# Substitutions in a minibinder against a MIP18 family-like domain-containing protein

Target sequence: MRDDIKINDRALALQDQIIEKLEKVFDTDVELDVYNLGLIYEINLDETGLCKIVMTFTDTACDCAESLPIEIVAGLKQIEGIKDIKVEVTWSPAWKITRISRYGRIALGLPPR

Starting binder sequence: SEELERIIEDLEEDMREVYEQLEENIEEYKRGNEDAKKYIRRLMKLFIKLARRYIRVVEKEIAQQ

Structure prediction before any mutation:
Amino acid sequence: MRDDIKINDRALALQDQIIEKLEKVFDTDVELDVYNLGLIYEINLDETGLCKIVMTFTDTACDCAESLPIEIVAGLKQIEGIKDIKVEVTWSPAWKITRISRYGRIALGLPPR
Amino acid sequence: SEELERIIEDLEEDMREVYEQLEENIEEYKRGNEDAKKYIRRLMKLFIKLARRYIRVVEKEIAQQ
């Protein structure tokens, strides 16, 4: 799991499956998934199986603002141990390109950092 | 405000980096690297997203003046 995502122990136990599903949810403008683009800020899984996702977008006028949360919910619901998903969108802190992963930078044509 | 000024500076720096890489990929495309074409498209889209945020933050700062 990326160091810049706040994650609790229960969600961390499922991290490989969570990452796999998030990597299949794309921002179609830049053709990069929400995980490598750095849009996910927090992942919390409680004892009832409710997964809370805190995320952002690359800009405030994103046409994908309604579709990305829906796709995230659909993907994560396939994971055993996750019964429901709630997505919270935040604009603080503002997203920066420094949150793009090394893989994401290579995919976009930016210098690897 | 100082917070808005810092955000503006961060966006300007990010936009400069993206633009420099866009220029480099344009040169690679001219040299015959066809893979650069996809990077040009992706970097242009990323630049537009940053520019939209830049305009909004600048307008917010002006409104506070």
């Amino acid at each position: 799991m990326r160091d810049d995502i706040k994650i609790n122990d229960r969600a961390l136990a499922l991290q490989d499956q969570i990452i796999e599903k998030l990597e299949k949810v794309f921002d179609t403008d830049v053709e990069l998934d929400v995980y490598n683009l750095g849009l996910i800020y927090e992942i919390n899984l409680d004892e009832t199986g409710l997964c809370k996702i805190v995320m952002t977008f690359t800009d405030t006028a994103c046409d994908c603002a309604e579709s990305l949360p829906i796709e995230i919910v659909a993907g994560l619901k396939q994971i055993e141990g996750i019964k429901d998903i709630k997505v919270e969108v935040t604009w603080s802190p503002a997203w920066k390109i420094t949150r793009i992963s090394r893989y994401g930078r290579i995919a976009l044509g930016l210098p690897p950092r | 405000s100082e917070e808005l000024e810092r955000i503006i500076e961060d966006l300007e720096e990010d936009m400069r980096e993206v633009y420099e890489q866009l220029e480099e990929n344009i040169e690679e495309y001219k040299r015959g690297n066809e893979d650069a074409k996809k990077y040009i498209r992706r970097l242009m889209k990323l630049f537009i997203k940053l520019a939209r945020r830049y305009i909004r933050v600048v307008e917010k700062e002006i409104a506070q003046q």

All structures and binding changes described here were computed, not measured in the lab.

## L46->F

L46, on the binder's second helix, packed against target W95. Engineered into the starting design, the initial parent, L46->F was predicted to loosen binding. The mutant had no reliable bound structure. Phenylalanine is hydrophobic like leucine, but its rigid ring may have fitted poorly beside the tryptophan.

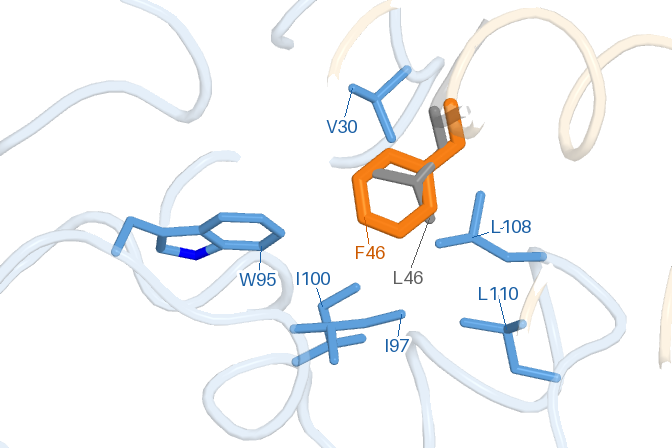
L46->F near target W95, I97 and I100, with the old side chain gray, the new one orange and target residues blue. The close-ups each come from a single predicted structure, whose polar contacts are dashed; the text goes by what most predictions agree on, which may be fewer bonds.

## D14->L/K45->L

Binder D14, on the first helix, lay against target I97, and binder K45, on the second, against target D29. Here replacing both with leucine lowered predicted binding. The model could not place the mutant with confidence, and the loss could not be assigned to either substitution.

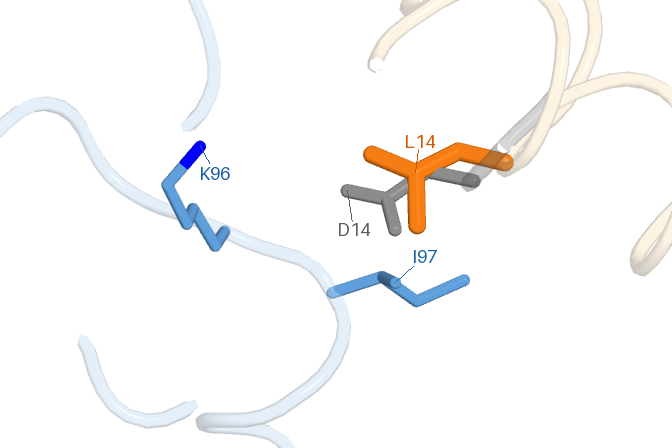
D14->L beside target K96 and I97.

## D14->W

This substitution put a large aromatic side chain where binder D14 had touched target I97. Our model estimated that D14->W diminished binding. No dependable complex emerged. Although I97 is hydrophobic, its surroundings perhaps suited a small polar group better than a bulky ring.

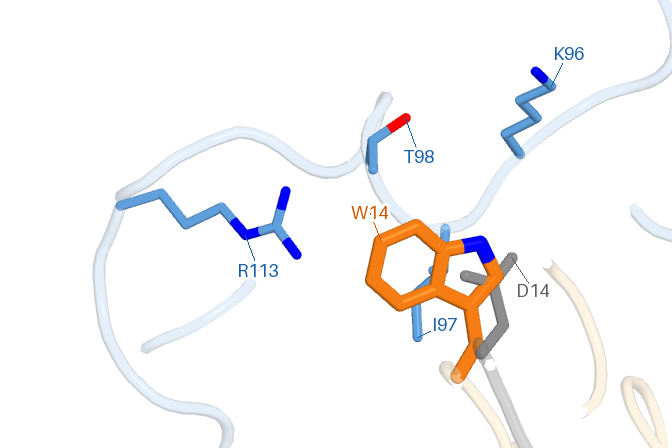
D14->W near target K96, I97, T98 and R113.

## L46->V

Valine shortened the side chain with which binder L46 met target W95. In terms of predicted binding, L46->V made the binder inferior to the parent. Its placement was uncertain. Valine reaches less far and favors helices less than leucine; together with the phenylalanine result, this suggested a site sensitive to shape as well as hydrophobicity.

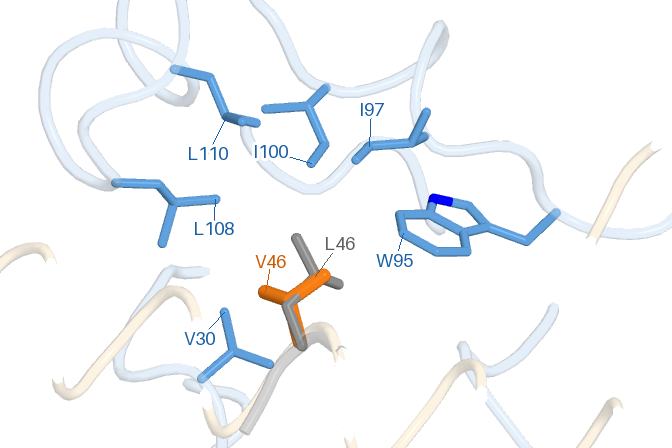
L46->V near target V30, W95 and L108.

## R42->F

Binder R42, on the second helix, packed against target E31 and L108, formed a salt bridge with E31 and hydrogen-bonded to the A107 backbone. Introduced into the parent, R42->F loosened binding in the prediction. The binding mode was left unresolved. Phenylalanine has neither a charge nor a side-chain hydrogen-bond donor, so the loss of polar contacts was a plausible cause.

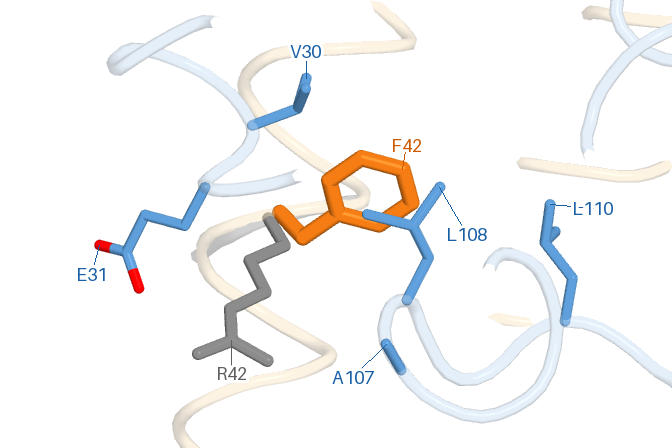
R42->F, overlaid on the parent's pose, near target E31, A107 and L108.

## Y39->D/L43->N

On the binder's second helix, Y39 rested on target A107, L108 and G109, while L43 touched target L110. Here Y39->D/L43->N lowered computed binding. No convincing complex was found. Small polar side chains probably covered this largely nonpolar stretch poorly, although their separate effects were unknown.

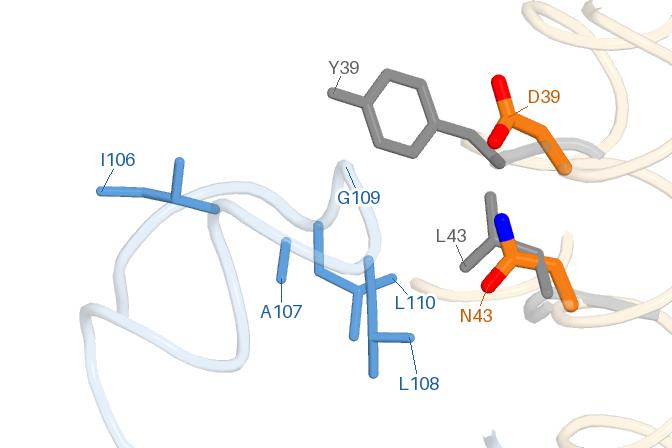
Y39->D/L43->N beside target residues I106 to L110.

## D10->S/Q21->L

On the first helix, binder D10 packed against target K96 and formed a salt bridge with it, and binder Q21 contacted target L110 and P111. Our model estimated that D10->S/Q21->L weakened binding. It gave no trustworthy arrangement of the two chains. Serine could not preserve the charge pair, but the leucine may also have contributed.

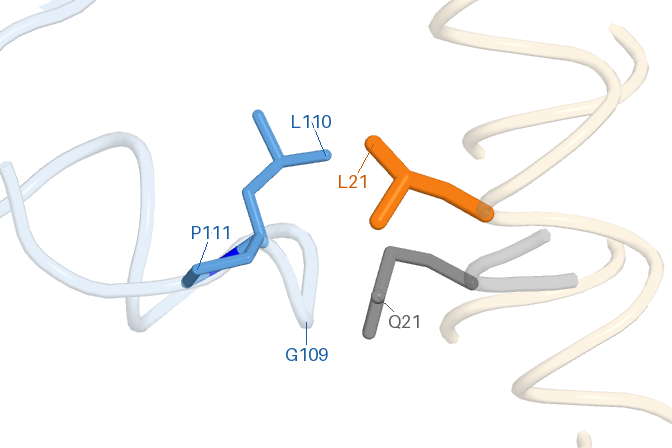
Q21->L near target G109, L110 and P111.

## Y39->N

This mutant changed only binder Y39, the ring lying over target A107 to G109. As a binder, the Y39->N mutant was expected to be inferior to the parent. Its position on the target was poorly defined. Asparagine is uncharged, so losing the ring's broad packing surface seemed enough to do harm.

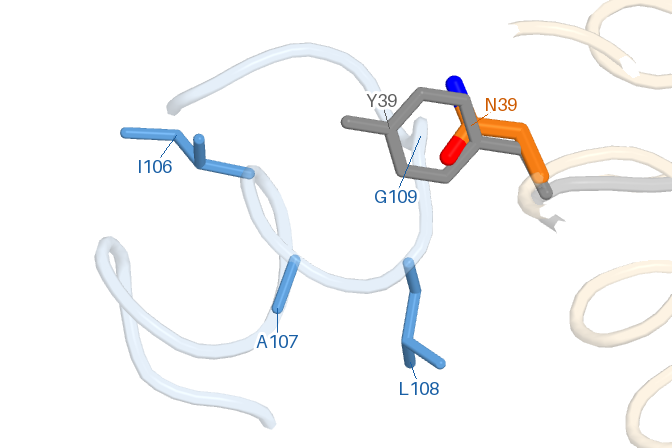
Y39->N beside target A107, L108 and G109.

## Y39->E

Glutamate offered a longer, charged replacement for binder Y39 at the same A107 to G109 patch of the target. Engineered into the parent, Y39->E was predicted to loosen binding. The model again settled on no reliable complex. A carboxylate is costly to remove from water and was probably a poor partner for nonpolar side chains and backbone carbonyls.

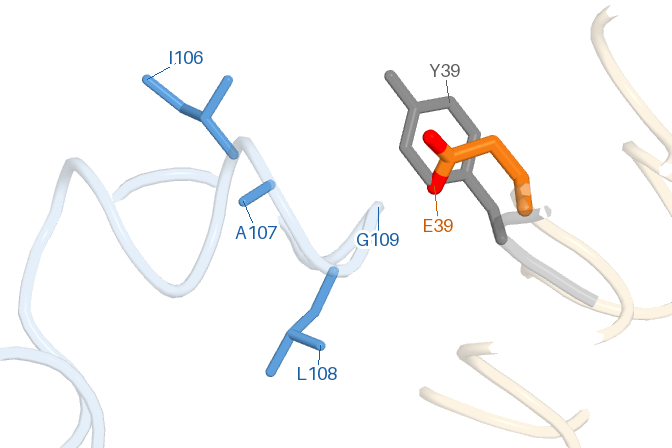
Y39->E beside target residues I106 to G109.

## R42->K/R56->N

Binder R42 engaged target E31, A107 and L108, while binder R56, farther along the second helix, hydrogen-bonded to target T60. Here R42->K/R56->N raised predicted binding, and the mutant became the parent.

K42 kept the hydrogen bond to the A107 backbone and the packing on L108, but lost the contacts with E31. N56 still hydrogen-bonded to T60, and binder E17 gained packing on target I97. Unlike phenylalanine, lysine retained a positive charge and a donor, which may explain why it was tolerated. The contacts did not reveal which substitution produced the gain.

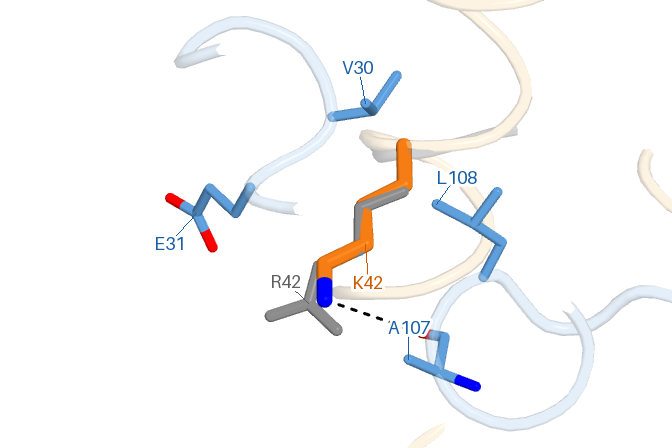
R42->K near target E31, A107 and L108.

## Y39->E/R52->Y

In the new parent, binder Y39 still covered target A107 to G109, and binder R52, on the same helix, packed against target D59 in a salt bridge. Our model estimated that Y39->E/R52->Y greatly diminished binding. No credible bound structure resulted. Y39->E had already been unfavorable alone, and removing the positive charge facing D59 may have added to the damage.

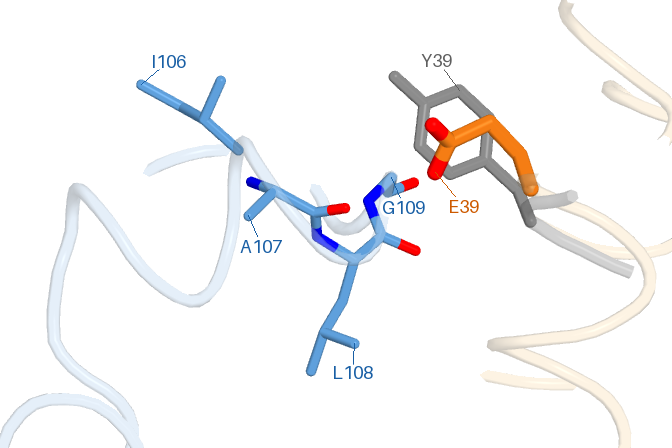
Y39->E near target A107, L108 and G109.

## Q21->L/Y39->H

Binder Q21 lay against target L110 and P111, adjoining the stretch covered by binder Y39. In terms of modelled binding, Q21->L/Y39->H left the binder inferior to the parent. The mutant could not be positioned reliably. Histidine is smaller and more polar than tyrosine and may have packed less well, but neither substitution was tested alone.

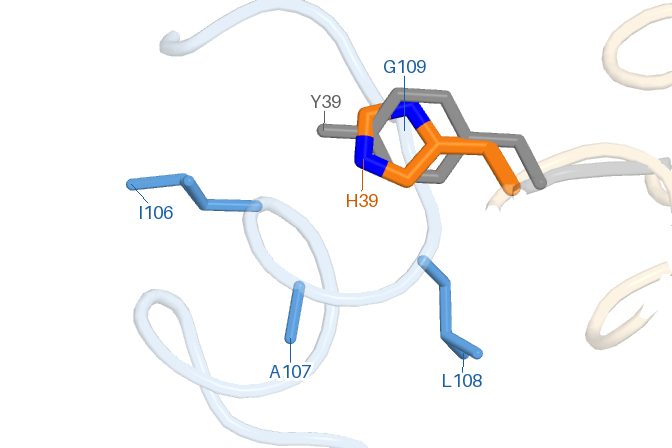
Y39->H beside target residues I106 to G109.

## K45->A

Binder K45 packed against target D29 without forming a salt bridge. Built into the parent, K45->A was predicted to tighten binding, and it was carried forward.

A45 still touched D29. Elsewhere, binder R41 gained a salt bridge with target E31, while binder R52 lost its bridge with target D59. The lysine's charge was apparently dispensable, and alanine may have kept the contact with less bulk while favoring the helix.

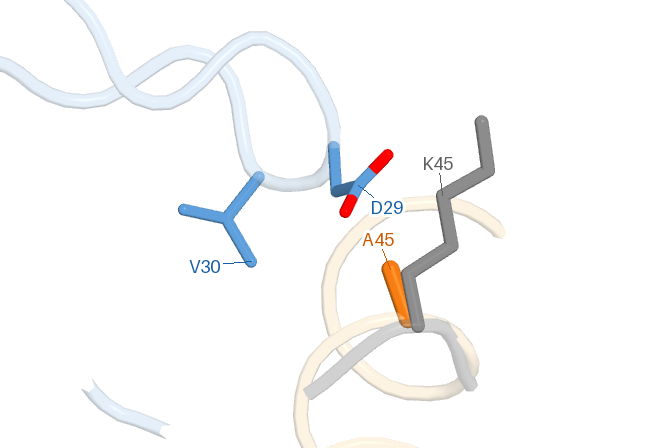
K45->A beside target D29 and V30.

## L46->S/K49->S

Binder L46 packed on target W95. One helical turn away, binder K49 formed salt bridges with target D27, D29 and D59, hydrogen-bonded to T58, and packed against D29, V30, T58 and D59. Here L46->S/K49->S sharply lowered predicted binding. The model found no secure placement. Serine could presumably replace neither the hydrophobic contact nor the long, charged reach into the acidic loops, though the share of each loss was unknown.

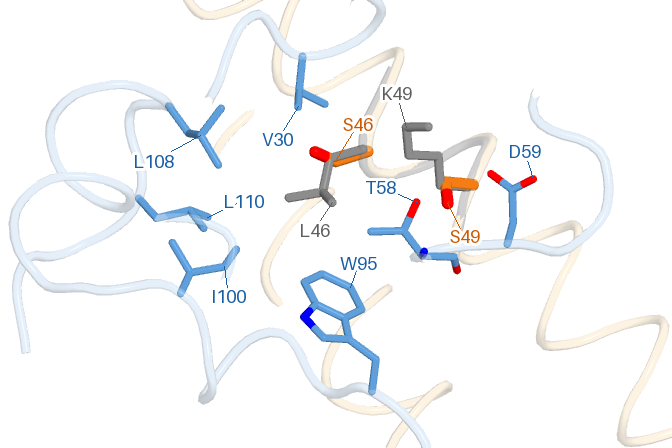
L46->S/K49->S, overlaid on the parent's pose, near target V30, T58, D59 and W95.

## L11->I

Binder L11, on the first helix, made no persistent contact with the target. Our model estimated that L11->I left binding essentially unchanged, and the parent was retained. I11 likewise had no lasting target contact, as might be expected of a conservative exchange away from the interface.

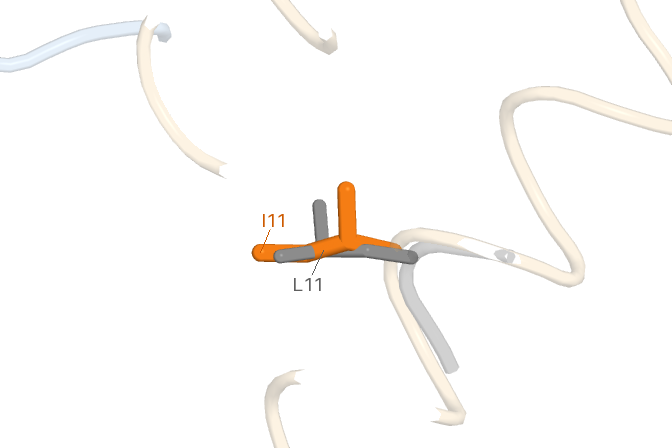
L11->I, with no target residue close enough to be drawn.

## D14->Y/E17->H

In this parent, binder D14 packed on target I97 and hydrogen-bonded to its backbone, while nearby binder E17 formed salt bridges with target R105 and R113. In predicted binding, D14->Y/E17->H made the binder far inferior to the parent. Its bound structure remained uncertain. Removing both carboxylates probably undermined the pairing with this basic region, and tyrosine may also have crowded I97.

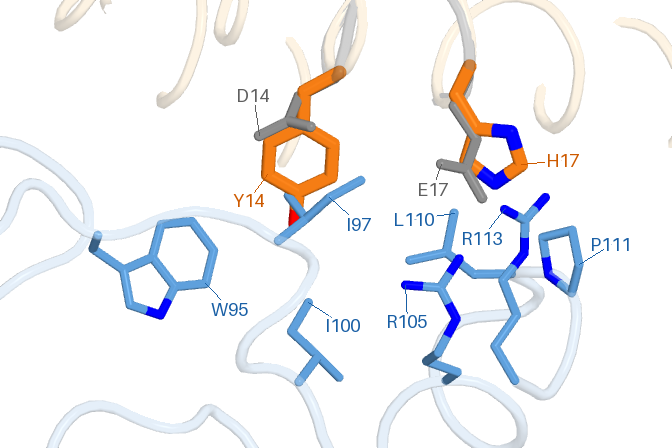
D14->Y/E17->H, overlaid on the parent's pose, near target I97, R105 and R113.

## D14->N

Asparagine kept the size of binder D14, which packed and hydrogen-bonded at target I97, but removed its charge. Engineered into the parent, D14->N loosened computed binding considerably.

N14 still packed on I97 but lost the backbone hydrogen bond. Binder L50 lost its packing on I97, and binder R53 its packing on target T58 and D59, although binder R52 regained its salt bridge with D59. A carboxylate accepts hydrogen bonds more strongly than an amide, so aspartate may have anchored the interface. This would also fit the losses in mutants carrying leucine, tryptophan or tyrosine here.

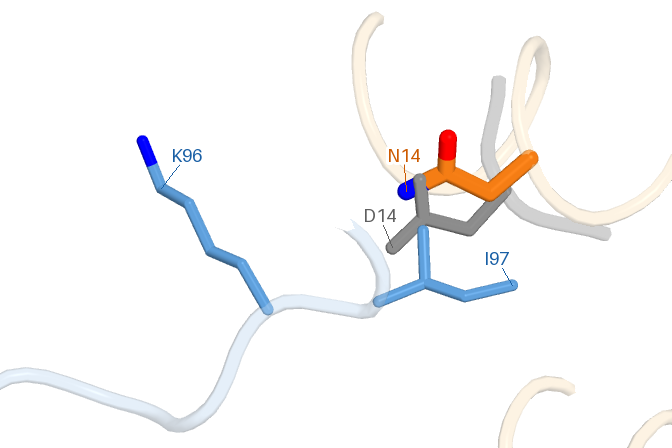
D14->N beside target K96 and I97.

## Q21->A

Alanine trimmed back binder Q21, which had touched target L110 and P111. Here Q21->A raised predicted binding, and the substitution was kept.

A21 packed on L110 but no longer on P111. Binder N25 gained a hydrogen bond to the target G109 backbone, and binder L43 added packing on target L108 and G109, while binder R53 lost its packing on target T58. The smaller side chain probably let the target loop settle closer, which the larger leucine of the earlier double mutants may not have allowed.

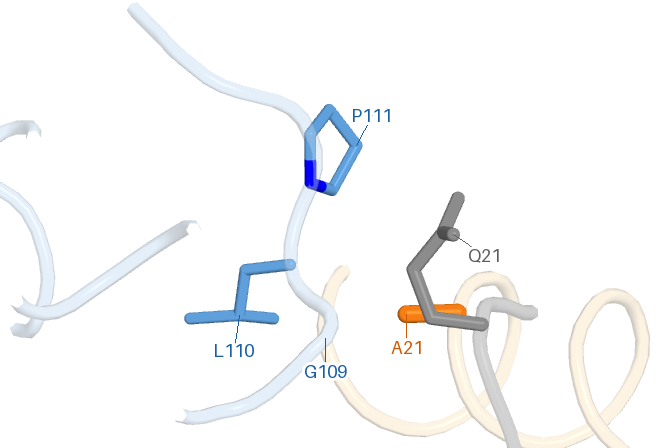
Q21->A beside target G109, L110 and P111.

## What the target asks of a binder

The best design carried Q21->A/R42->K/K45->A/R56->N. It was predicted to bind far better than the starting design, and its interface was modelled with confidence.

Final binder sequence: SEELERIIEDLEEDMREVYEALEENIEEYKRGNEDAKKYIRKLMALFIKLARRYINVVEKEIAQQ

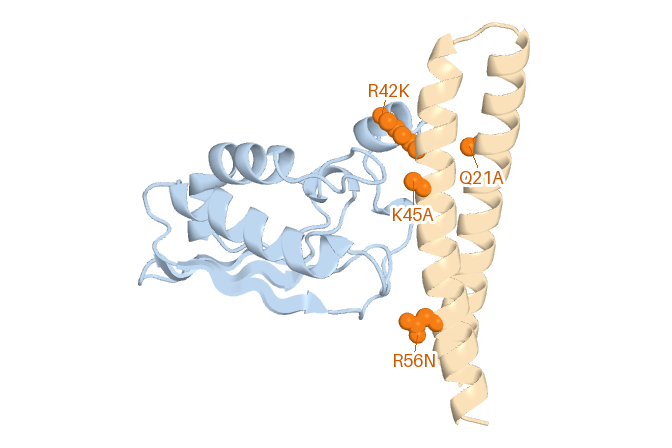
The final complex, with the target pale blue, the binder pale orange and side chains that differ from the start shown as orange spheres.

The predictions favored complementary charges on both helices. On the first, binder D14 bonded to the target I97 backbone, while binder D10 faced target K96 and binder E17 faced target R105 and R113. On the second, binder K49 paired with target D27 and D29, and binder R52 with target D59. Of these positions, only 14 was tested alone, and even asparagine was a poor replacement.

The favored nonpolar contacts were binder L46 on target W95, binder Y39 and L43 across target A107 to L110, and binder L50, never varied, on target I97. Hydrogen bonds from binder N25, K42, R53 and N56 reached the target's G109, A107 and W95 backbones and T60, respectively. Alanine was preferred at binder positions 21 and 45, where longer side chains seemed unnecessary.

The predictions argued against removing the charge at binder position 14, exchanging Y39 for a smaller polar or acidic residue, placing phenylalanine at 42, or making L46 either larger or smaller.